User: The target is NirD, the nitrite reductase small subunit from Gammaproteobacteria.

Target sequence: MNSAALHLVAVTTPWQVVCRLTDIAPDTGVCAWHKGEQVALFRLGHSEQVFAISNYDPVGGANVLSRGIVGSIGERLVVASPLYKQHYDLQTGECLEDDSVTLKVWPVRVEQGDILLG

Starting antibody Fv, numbered sequentially along each chain: VH: EVQLVESGGGLVQPGGSLRLSCAASGFTISNKVIHWVRQSPGKGLEWVARIVTQNGDTRYADSVKGRFTISADTSKNTAYLQMNSLRAEDTAIYYCSRYDLSRDIPKAYWGQGTLVTVSS VL: DIQMTQSPILLSASVGDRVTITCRASQDIDSLLAWYQQRTNGSPRLLIYSASKLASGVPSRFSGSRSGTDFTLTISSLQPEDEADYYCQQRYSYPYTFGAGTKVEIK

Predicted complex (target, then binder):
Amino acid sequence: MNSAALHLVAVTTPWQVVCRLTDIAPDTGVCAWHKGEQVALFRLGHSEQVFAISNYDPVGGANVLSRGIVGSIGERLVVASPLYKQHYDLQTGECLEDDSVTLKVWPVRVEQGDILLG
Amino acid sequence: EVQLVESGGGLVQPGGSLRLSCAASGFTISNKVIHWVRQSPGKGLEWVARIVTQNGDTRYADSVKGRFTISADTSKNTAYLQMNSLRAEDTAIYYCSRYDLSRDIPKAYWGQGTLVTVSS
Amino acid sequence: DIQMTQSPILLSASVGDRVTITCRASQDIDSLLAWYQQRTNGSPRLLIYSASKLASGVPSRFSGSRSGTDFTLTISSLQPEDEADYYCQQRYSYPYTFGAGTKVEIK
């Protein structure tokens, strides 16, 4: 490894492998630990589309969103919280019922069957 | 006390530009959804745009897409609507708003509005 | 876009009357519908959210209901201060469209 390659690595954001795509049943979620936080991961159908949001439901005050029901409202992909059934947009972090509540959305990608968080 | 105050409205010729401000007090706009809605005699109430301040995600009505830009500056606790290529049909009172449907005190917050008149 | 068809456009009633205003959505919107009151020279004020839930500080004479894509705002006993314009808004999908409004006048 030469010193130029070491300098280039210092400016990139490390991606962390957190699980396999096959660890997530279609249209369900799992919880992962990433950078000291619980992250809810959701898989869309049998595809490689994965979404990552905070597992903490600020309305309910608990880390439960990975256990929520995945669905759609209009063109928006959402999870319904298991506590009070409010809907969070999986792409934007919006709560559809409450503009004062948003979730952190994490960078996520799938590489060769691995799910990576940024 | 939670408040939203719009400013920056005025008279402008077609093709001109204006920048509206929505100054928030009593809460921080961080991690919120802020909307712009306009009201005119011809079209009534019309949703214009919104921003998710946490990540900068934006949505626009088709009637303004490509001409208007919503933004937020959390350091100034203020949202903005940059309006370019203005048309007569953009004449309206412009409101910013925020829904707060927490279980304790469900309420919507609207500013007083700022008038934009687009006329030759 | 979801169209919200509101009726009537104008309603004239006496103090004490039961008043009903309707909105029909052009498609299913679940219960993601709000009702607003706007008095002359005022900003919109939220009355009802989620089709039937009363907002903070709104008198109990106001109520909302849903039957499929038909939504109703009811004022059980009209008061002089209820003279205003009333709007529905769907919050199911962007753009969050409004009904055309209903003007309620006191005879």

Expert: All structures and binding effects here are computed estimates, untested by experiment.

User: Heavy-chain N55, in CDR-H2, hydrogen-bonds to the backbone of target T92. Is N55Y an improvement or a regression?

Expert: A large predicted regression. No reliable binding pose emerges. Tyrosine may be too bulky to replace asparagine's short hydrogen bond.

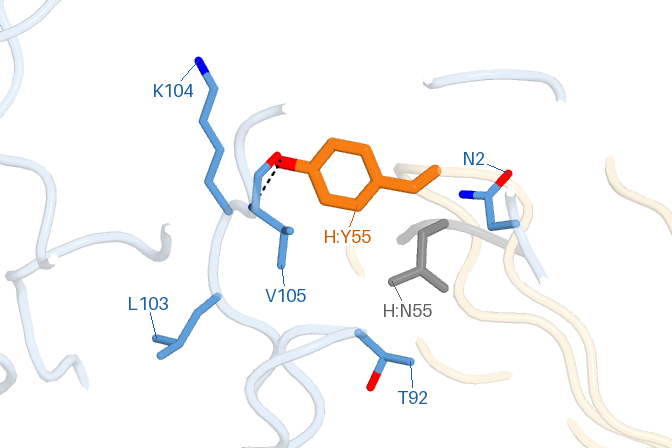
Heavy-chain N55Y near target T92 and K104, with the old side chain gray, the new one orange and target residues blue. Only one of the repeated predictions is pictured each time, with dashes for its possible hydrogen bonds; the discussion ignores those that don't recur across predictions.

User: Heavy-chain L101 contacts target E97 and D98, heavy-chain R103 contacts Y84, and light-chain L32 contacts I73 and E97. Should heavy-chain L101V/R103Y with light-chain L32D go into affinity maturation?

Expert: No; predicted binding falls sharply, with no dependable pose. Removing a positive charge and adding a negative one may suit this acidic surface poorly, but no mutation is isolated.

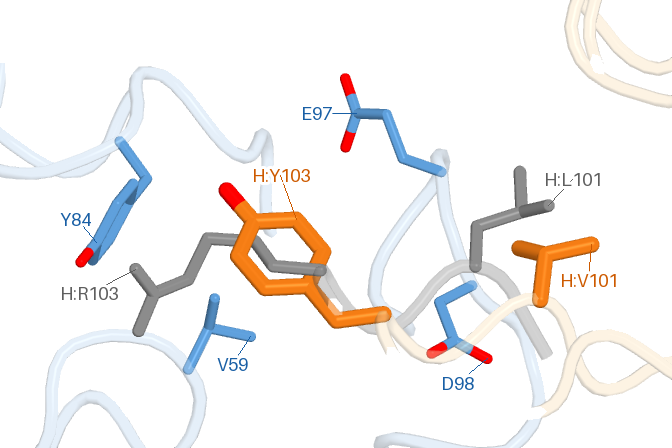
Heavy-chain L101V/R103Y near target V59, Y84, E97 and D98.

User: Heavy-chain R50 forms a salt bridge with target E94, which heavy-chain V52 also touches. Light-chain Y92 contacts I73, G74 and R76. Is heavy-chain R50G/V52E with light-chain Y92N neutral?

Expert: No, it is predicted to be highly detrimental, and the pose is uncertain. Target E94 loses its countercharge and may be repelled by the new glutamate, though all three mutations could contribute.

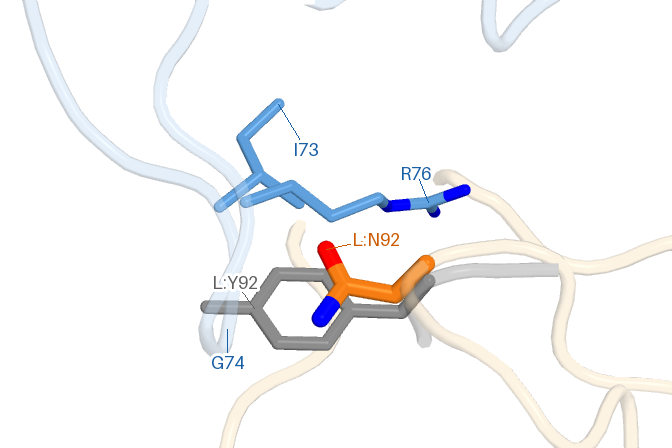
Light-chain Y92N overlaid on the parent's pose, near target I73, G74 and R76.

User: Heavy-chain D100, in CDR-H3, rests against target S100, close to D98. Could D100S give a tighter hold?

Expert: Yes, the predicted hold is tighter, and this becomes the parent. Serine only grazes those residues, so the gain probably comes from relieving repulsion between two aspartates. Light-chain Y94 also gains packing against target E94, while light-chain L32 loses I73.

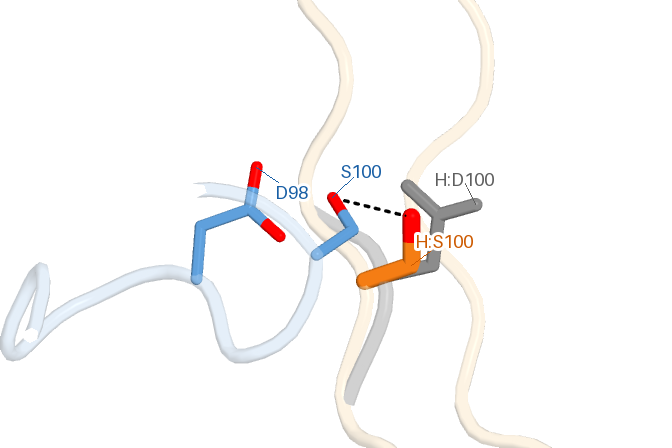
Heavy-chain D100S near target D98 and S100.

User: Heavy-chain N31, in CDR-H1, hydrogen-bonds through its backbone to target T102. Does N31K improve on the parent?

Expert: It is predicted to perform on par, so the parent stays. Lysine keeps the bond, which needs no particular side chain.

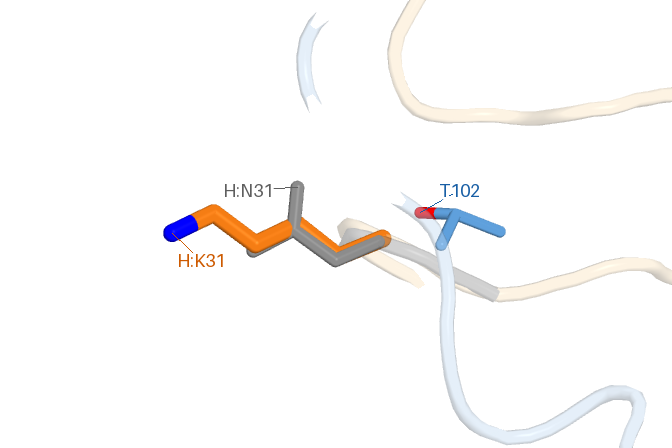
Heavy-chain N31K near target T102.

User: Should heavy-chain N31D, at that same contact, go into maturation?

Expert: It is optional; predicted binding seems unaffected, and the parent stays. The backbone bond persists with either charge, suggesting a tolerant position.

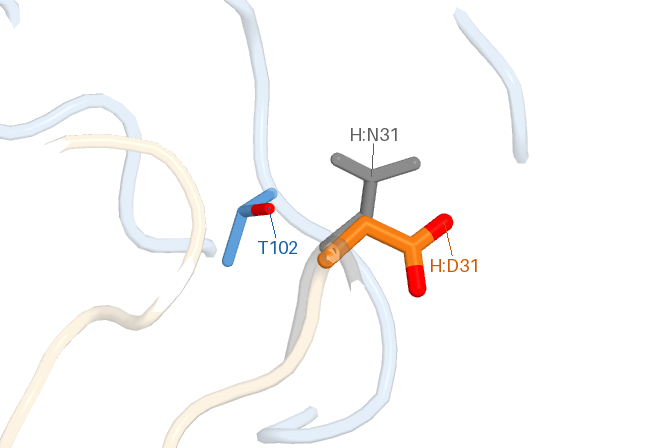
Heavy-chain N31D near target T102.

User: Light-chain Y92, in CDR-L3, lies against target I73 and G74 and hydrogen-bonds to G74 and R76. Is Y92D neutral?

Expert: No, it is predicted to be detrimental. Only its backbone bond to R76 survives. A short, charged aspartate probably covers the hydrophobic I73 poorly.

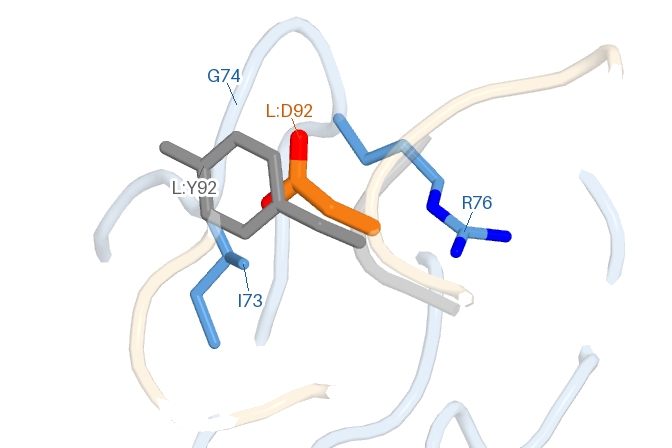
Light-chain Y92D near target I73, G74 and R76.

User: Heavy-chain V33 touches target D99 and pairs with its backbone, N55 bonds to target T92, and L101 meets target E97 and D98. Could heavy-chain V33K/N55W/L101F tighten the hold?

Expert: No, the predicted hold is far looser, with no credible pose. Tryptophan may repeat tyrosine's problem at heavy-chain 55, and lysine may crowd target D99, but the effects cannot be separated.

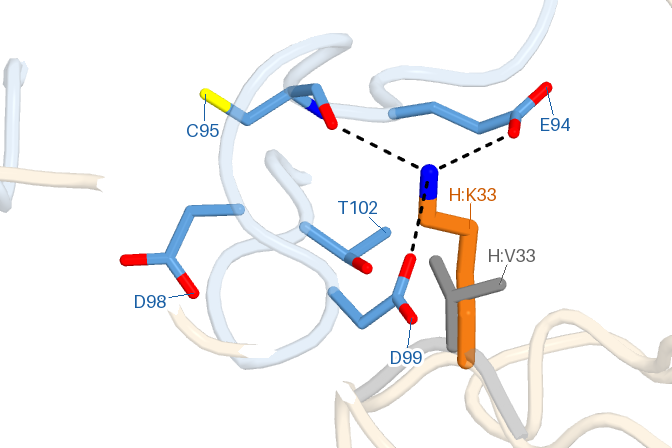
Heavy-chain V33K near target E94, D98 and D99.

User: Heavy-chain Y99 touches target D99 and pairs with the backbone of target D99 and S100. Heavy-chain S100 grazes the target, and L101 contacts target E97 and D98. Is heavy-chain Y99L/S100R/L101F better or worse?

Expert: Neither, by prediction, so the parent stays. Leucine keeps only the backbone bonds to target D99, arginine leans on target S100, and phenylalanine touches only E97. Gains and losses may cancel.

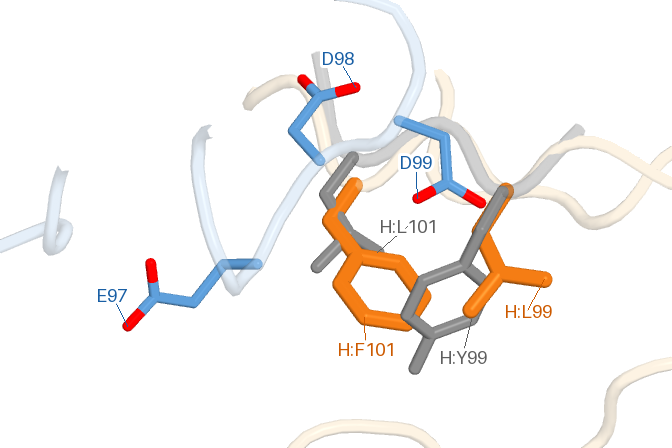
Heavy-chain Y99L/L101F near target E97, D98 and D99.

User: Heavy-chain N31 bonds to target T102, Y99 holds target D99 and S100, and S102 skims target D98. Should heavy-chain N31D/Y99M/S102L go forward?

Expert: Yes; it boosts predicted binding and becomes the parent. Aspartate keeps the T102 bond, methionine adds a backbone bond to target S100, and leucine nestles against V59, Q86 and D98. Heavy-chain R59 also gains a salt bridge with target E75. N31D was neutral alone, so the CDR-H3 mutations are the likelier cause.

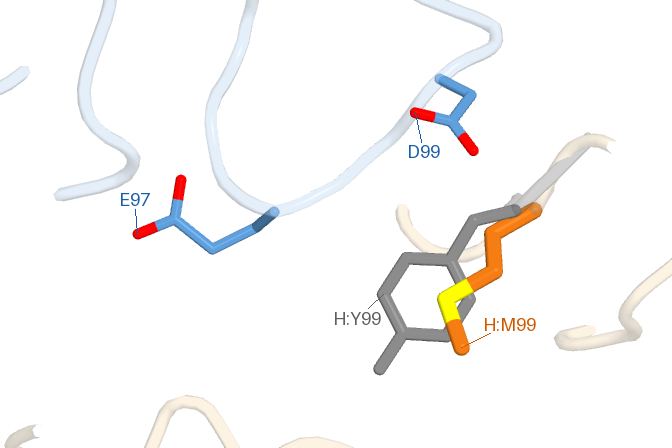
Heavy-chain Y99M near target E97 and D99.

User: Heavy-chain R50 and V52 meet target E94, and light-chain L32 touches E97. Is heavy-chain R50H/V52P with light-chain L32K neutral?

Expert: No, predicted binding is far worse, and no pose is trustworthy. Histidine probably cannot replace arginine's salt bridge, and proline may distort CDR-H2, though neither is tested alone.

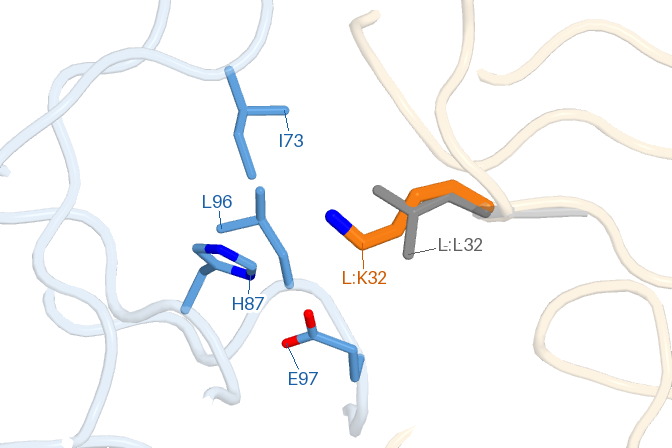
Light-chain L32K overlaid on the parent's pose, near target I73, L96 and E97.

User: Heavy-chain V52 touches target E94, heavy-chain R103 now lies against P58, V59 and V101, and light-chain Y92 covers I73 and G74. Could heavy-chain V52L/R103S with light-chain Y92H hold tighter?

Expert: No, the modelled hold is looser. Leucine adds contact with target T92, but serine trades arginine's packing for hydrogen bonds to D98, and histidine keeps I73 while losing G74. Heavy-chain M99 also loses its bonds to target S100. Together, these losses seem to outweigh the gains.

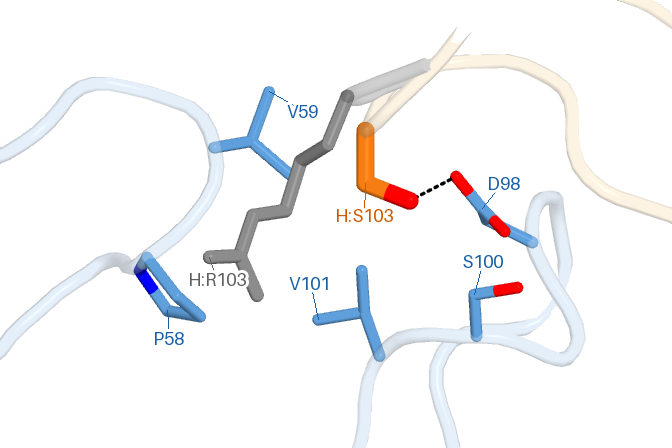
Heavy-chain R103S near target P58, V59, D98 and V101.

User: Heavy-chain L102 contacts target V59, Q86 and D98. Is reverting it with L102S an improvement or a regression?

Expert: Neither; predicted binding is on par, and the parent keeps leucine. Serine hardly reaches D98, so leucine's packing appears dispensable. That points to heavy-chain Y99M for the earlier gain, although it is never tested alone.

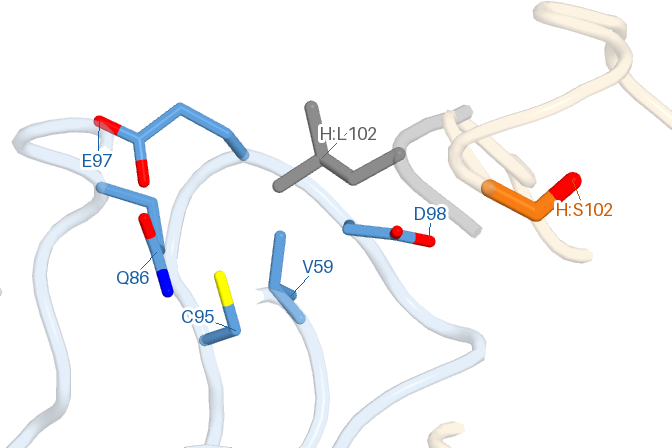
Heavy-chain L102S near target V59, Q86 and D98.

User: Heavy-chain S100 only brushes target D98 and S100. Should S100H go into maturation?

Expert: It is optional; predicted binding is similar, so the parent stays. Histidine touches and hydrogen-bonds to target S100, but the salt bridge to E75 disappears. Avoiding negative charge here seems more important than adding contacts.

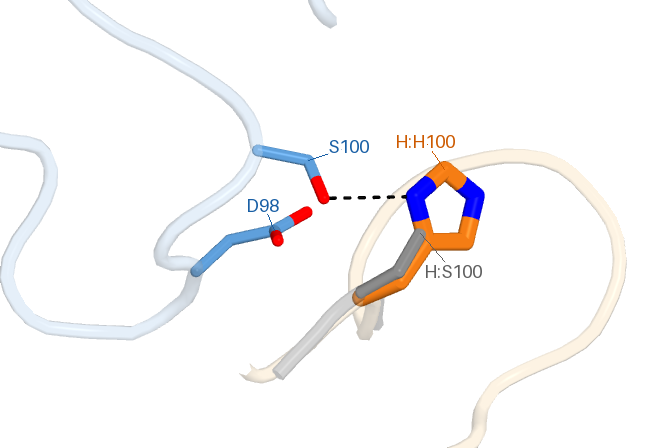
Heavy-chain S100H near target D98 and S100.

User: Heavy-chain Q54 bonds to target T102 and touches K104. Light-chain L32 meets E97, and light-chain Y92 contacts I73, G74 and R76. Is heavy-chain Q54M with light-chain L32M/Y92T neutral?

Expert: Yes, it is predicted to be neutral, and the parent stays. Heavy-chain M54 keeps only K104, light-chain M32 adds L96, and threonine retains I73 and the R76 bond. Unlike aspartate, threonine offers a methyl group, which may suffice against I73, unless the other mutations compensate.

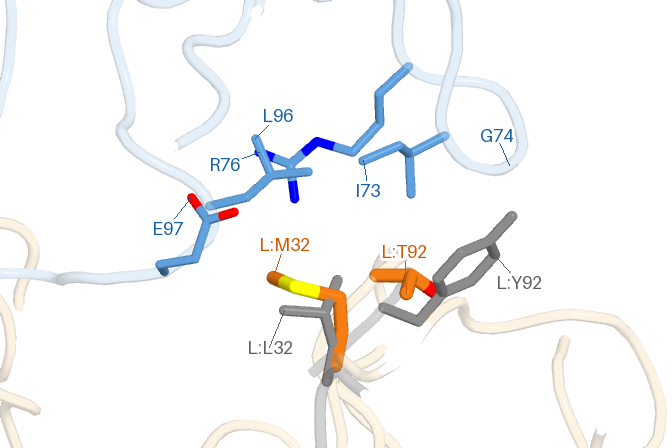
Light-chain L32M/Y92T near target I73, G74, R76, L96 and E97.

User: Light-chain Y94, in CDR-L3, touches and hydrogen-bonds to target E94. Could Y94N tighten the hold?

Expert: No, the predicted hold is looser. Asparagine seems too short to reach E94 and only grazes R76. Light-chain Y92 and Y96 each lose a contact with R76, and the E75 salt bridge goes, suggesting that the tyrosine also steadies its neighbours.

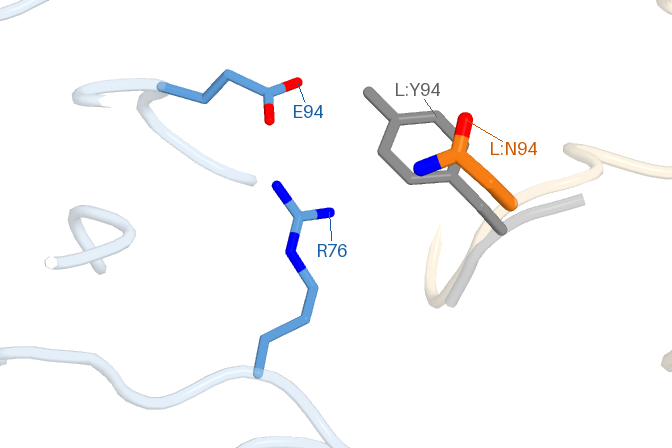
Light-chain Y94N near target R76 and E94.

User: Which design is best overall?

Expert: The one carrying heavy-chain N31D/Y99M/D100S/S102L. Its modelled interface is confident, and its predicted binding is far better than the start's.

Final sequence: VH: EVQLVESGGGLVQPGGSLRLSCAASGFTISDKVIHWVRQSPGKGLEWVARIVTQNGDTRYADSVKGRFTISADTSKNTAYLQMNSLRAEDTAIYYCSRMSLLRDIPKAYWGQGTLVTVSS VL: DIQMTQSPILLSASVGDRVTITCRASQDIDSLLAWYQQRTNGSPRLLIYSASKLASGVPSRFSGSRSGTDFTLTISSLQPEDEADYYCQQRYSYPYTFGAGTKVEIK

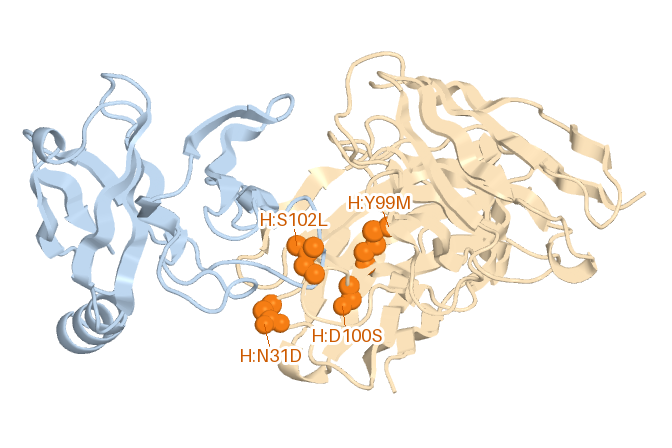
The final complex, with the target pale blue, the binder pale orange and side chains that differ from the start as orange spheres.

User: What does this target want from a binder?

Expert: The predictions favor gripping the acidic loop from target E94 to S100. Heavy-chain V33 and M99 pair with its backbone, while heavy-chain H35 and light-chain R91 hold target D99. Heavy-chain R50 and light-chain Y94 offer target E94 a positive charge and a long hydrogen-bond donor.

Around that core, they favor a small polar residue at heavy-chain 55, some nonpolar surface at light-chain 92 against target I73, and a non-acidic residue at heavy-chain 100. Heavy-chain 31 and 102 appear tolerant.

They disfavor aspartate at heavy-chain 100 or light-chain 92, aromatic bulk at heavy-chain 55, and asparagine at light-chain 94. Replacing heavy-chain R50, V52 or R103 also looks risky, though that evidence comes only from combined mutations.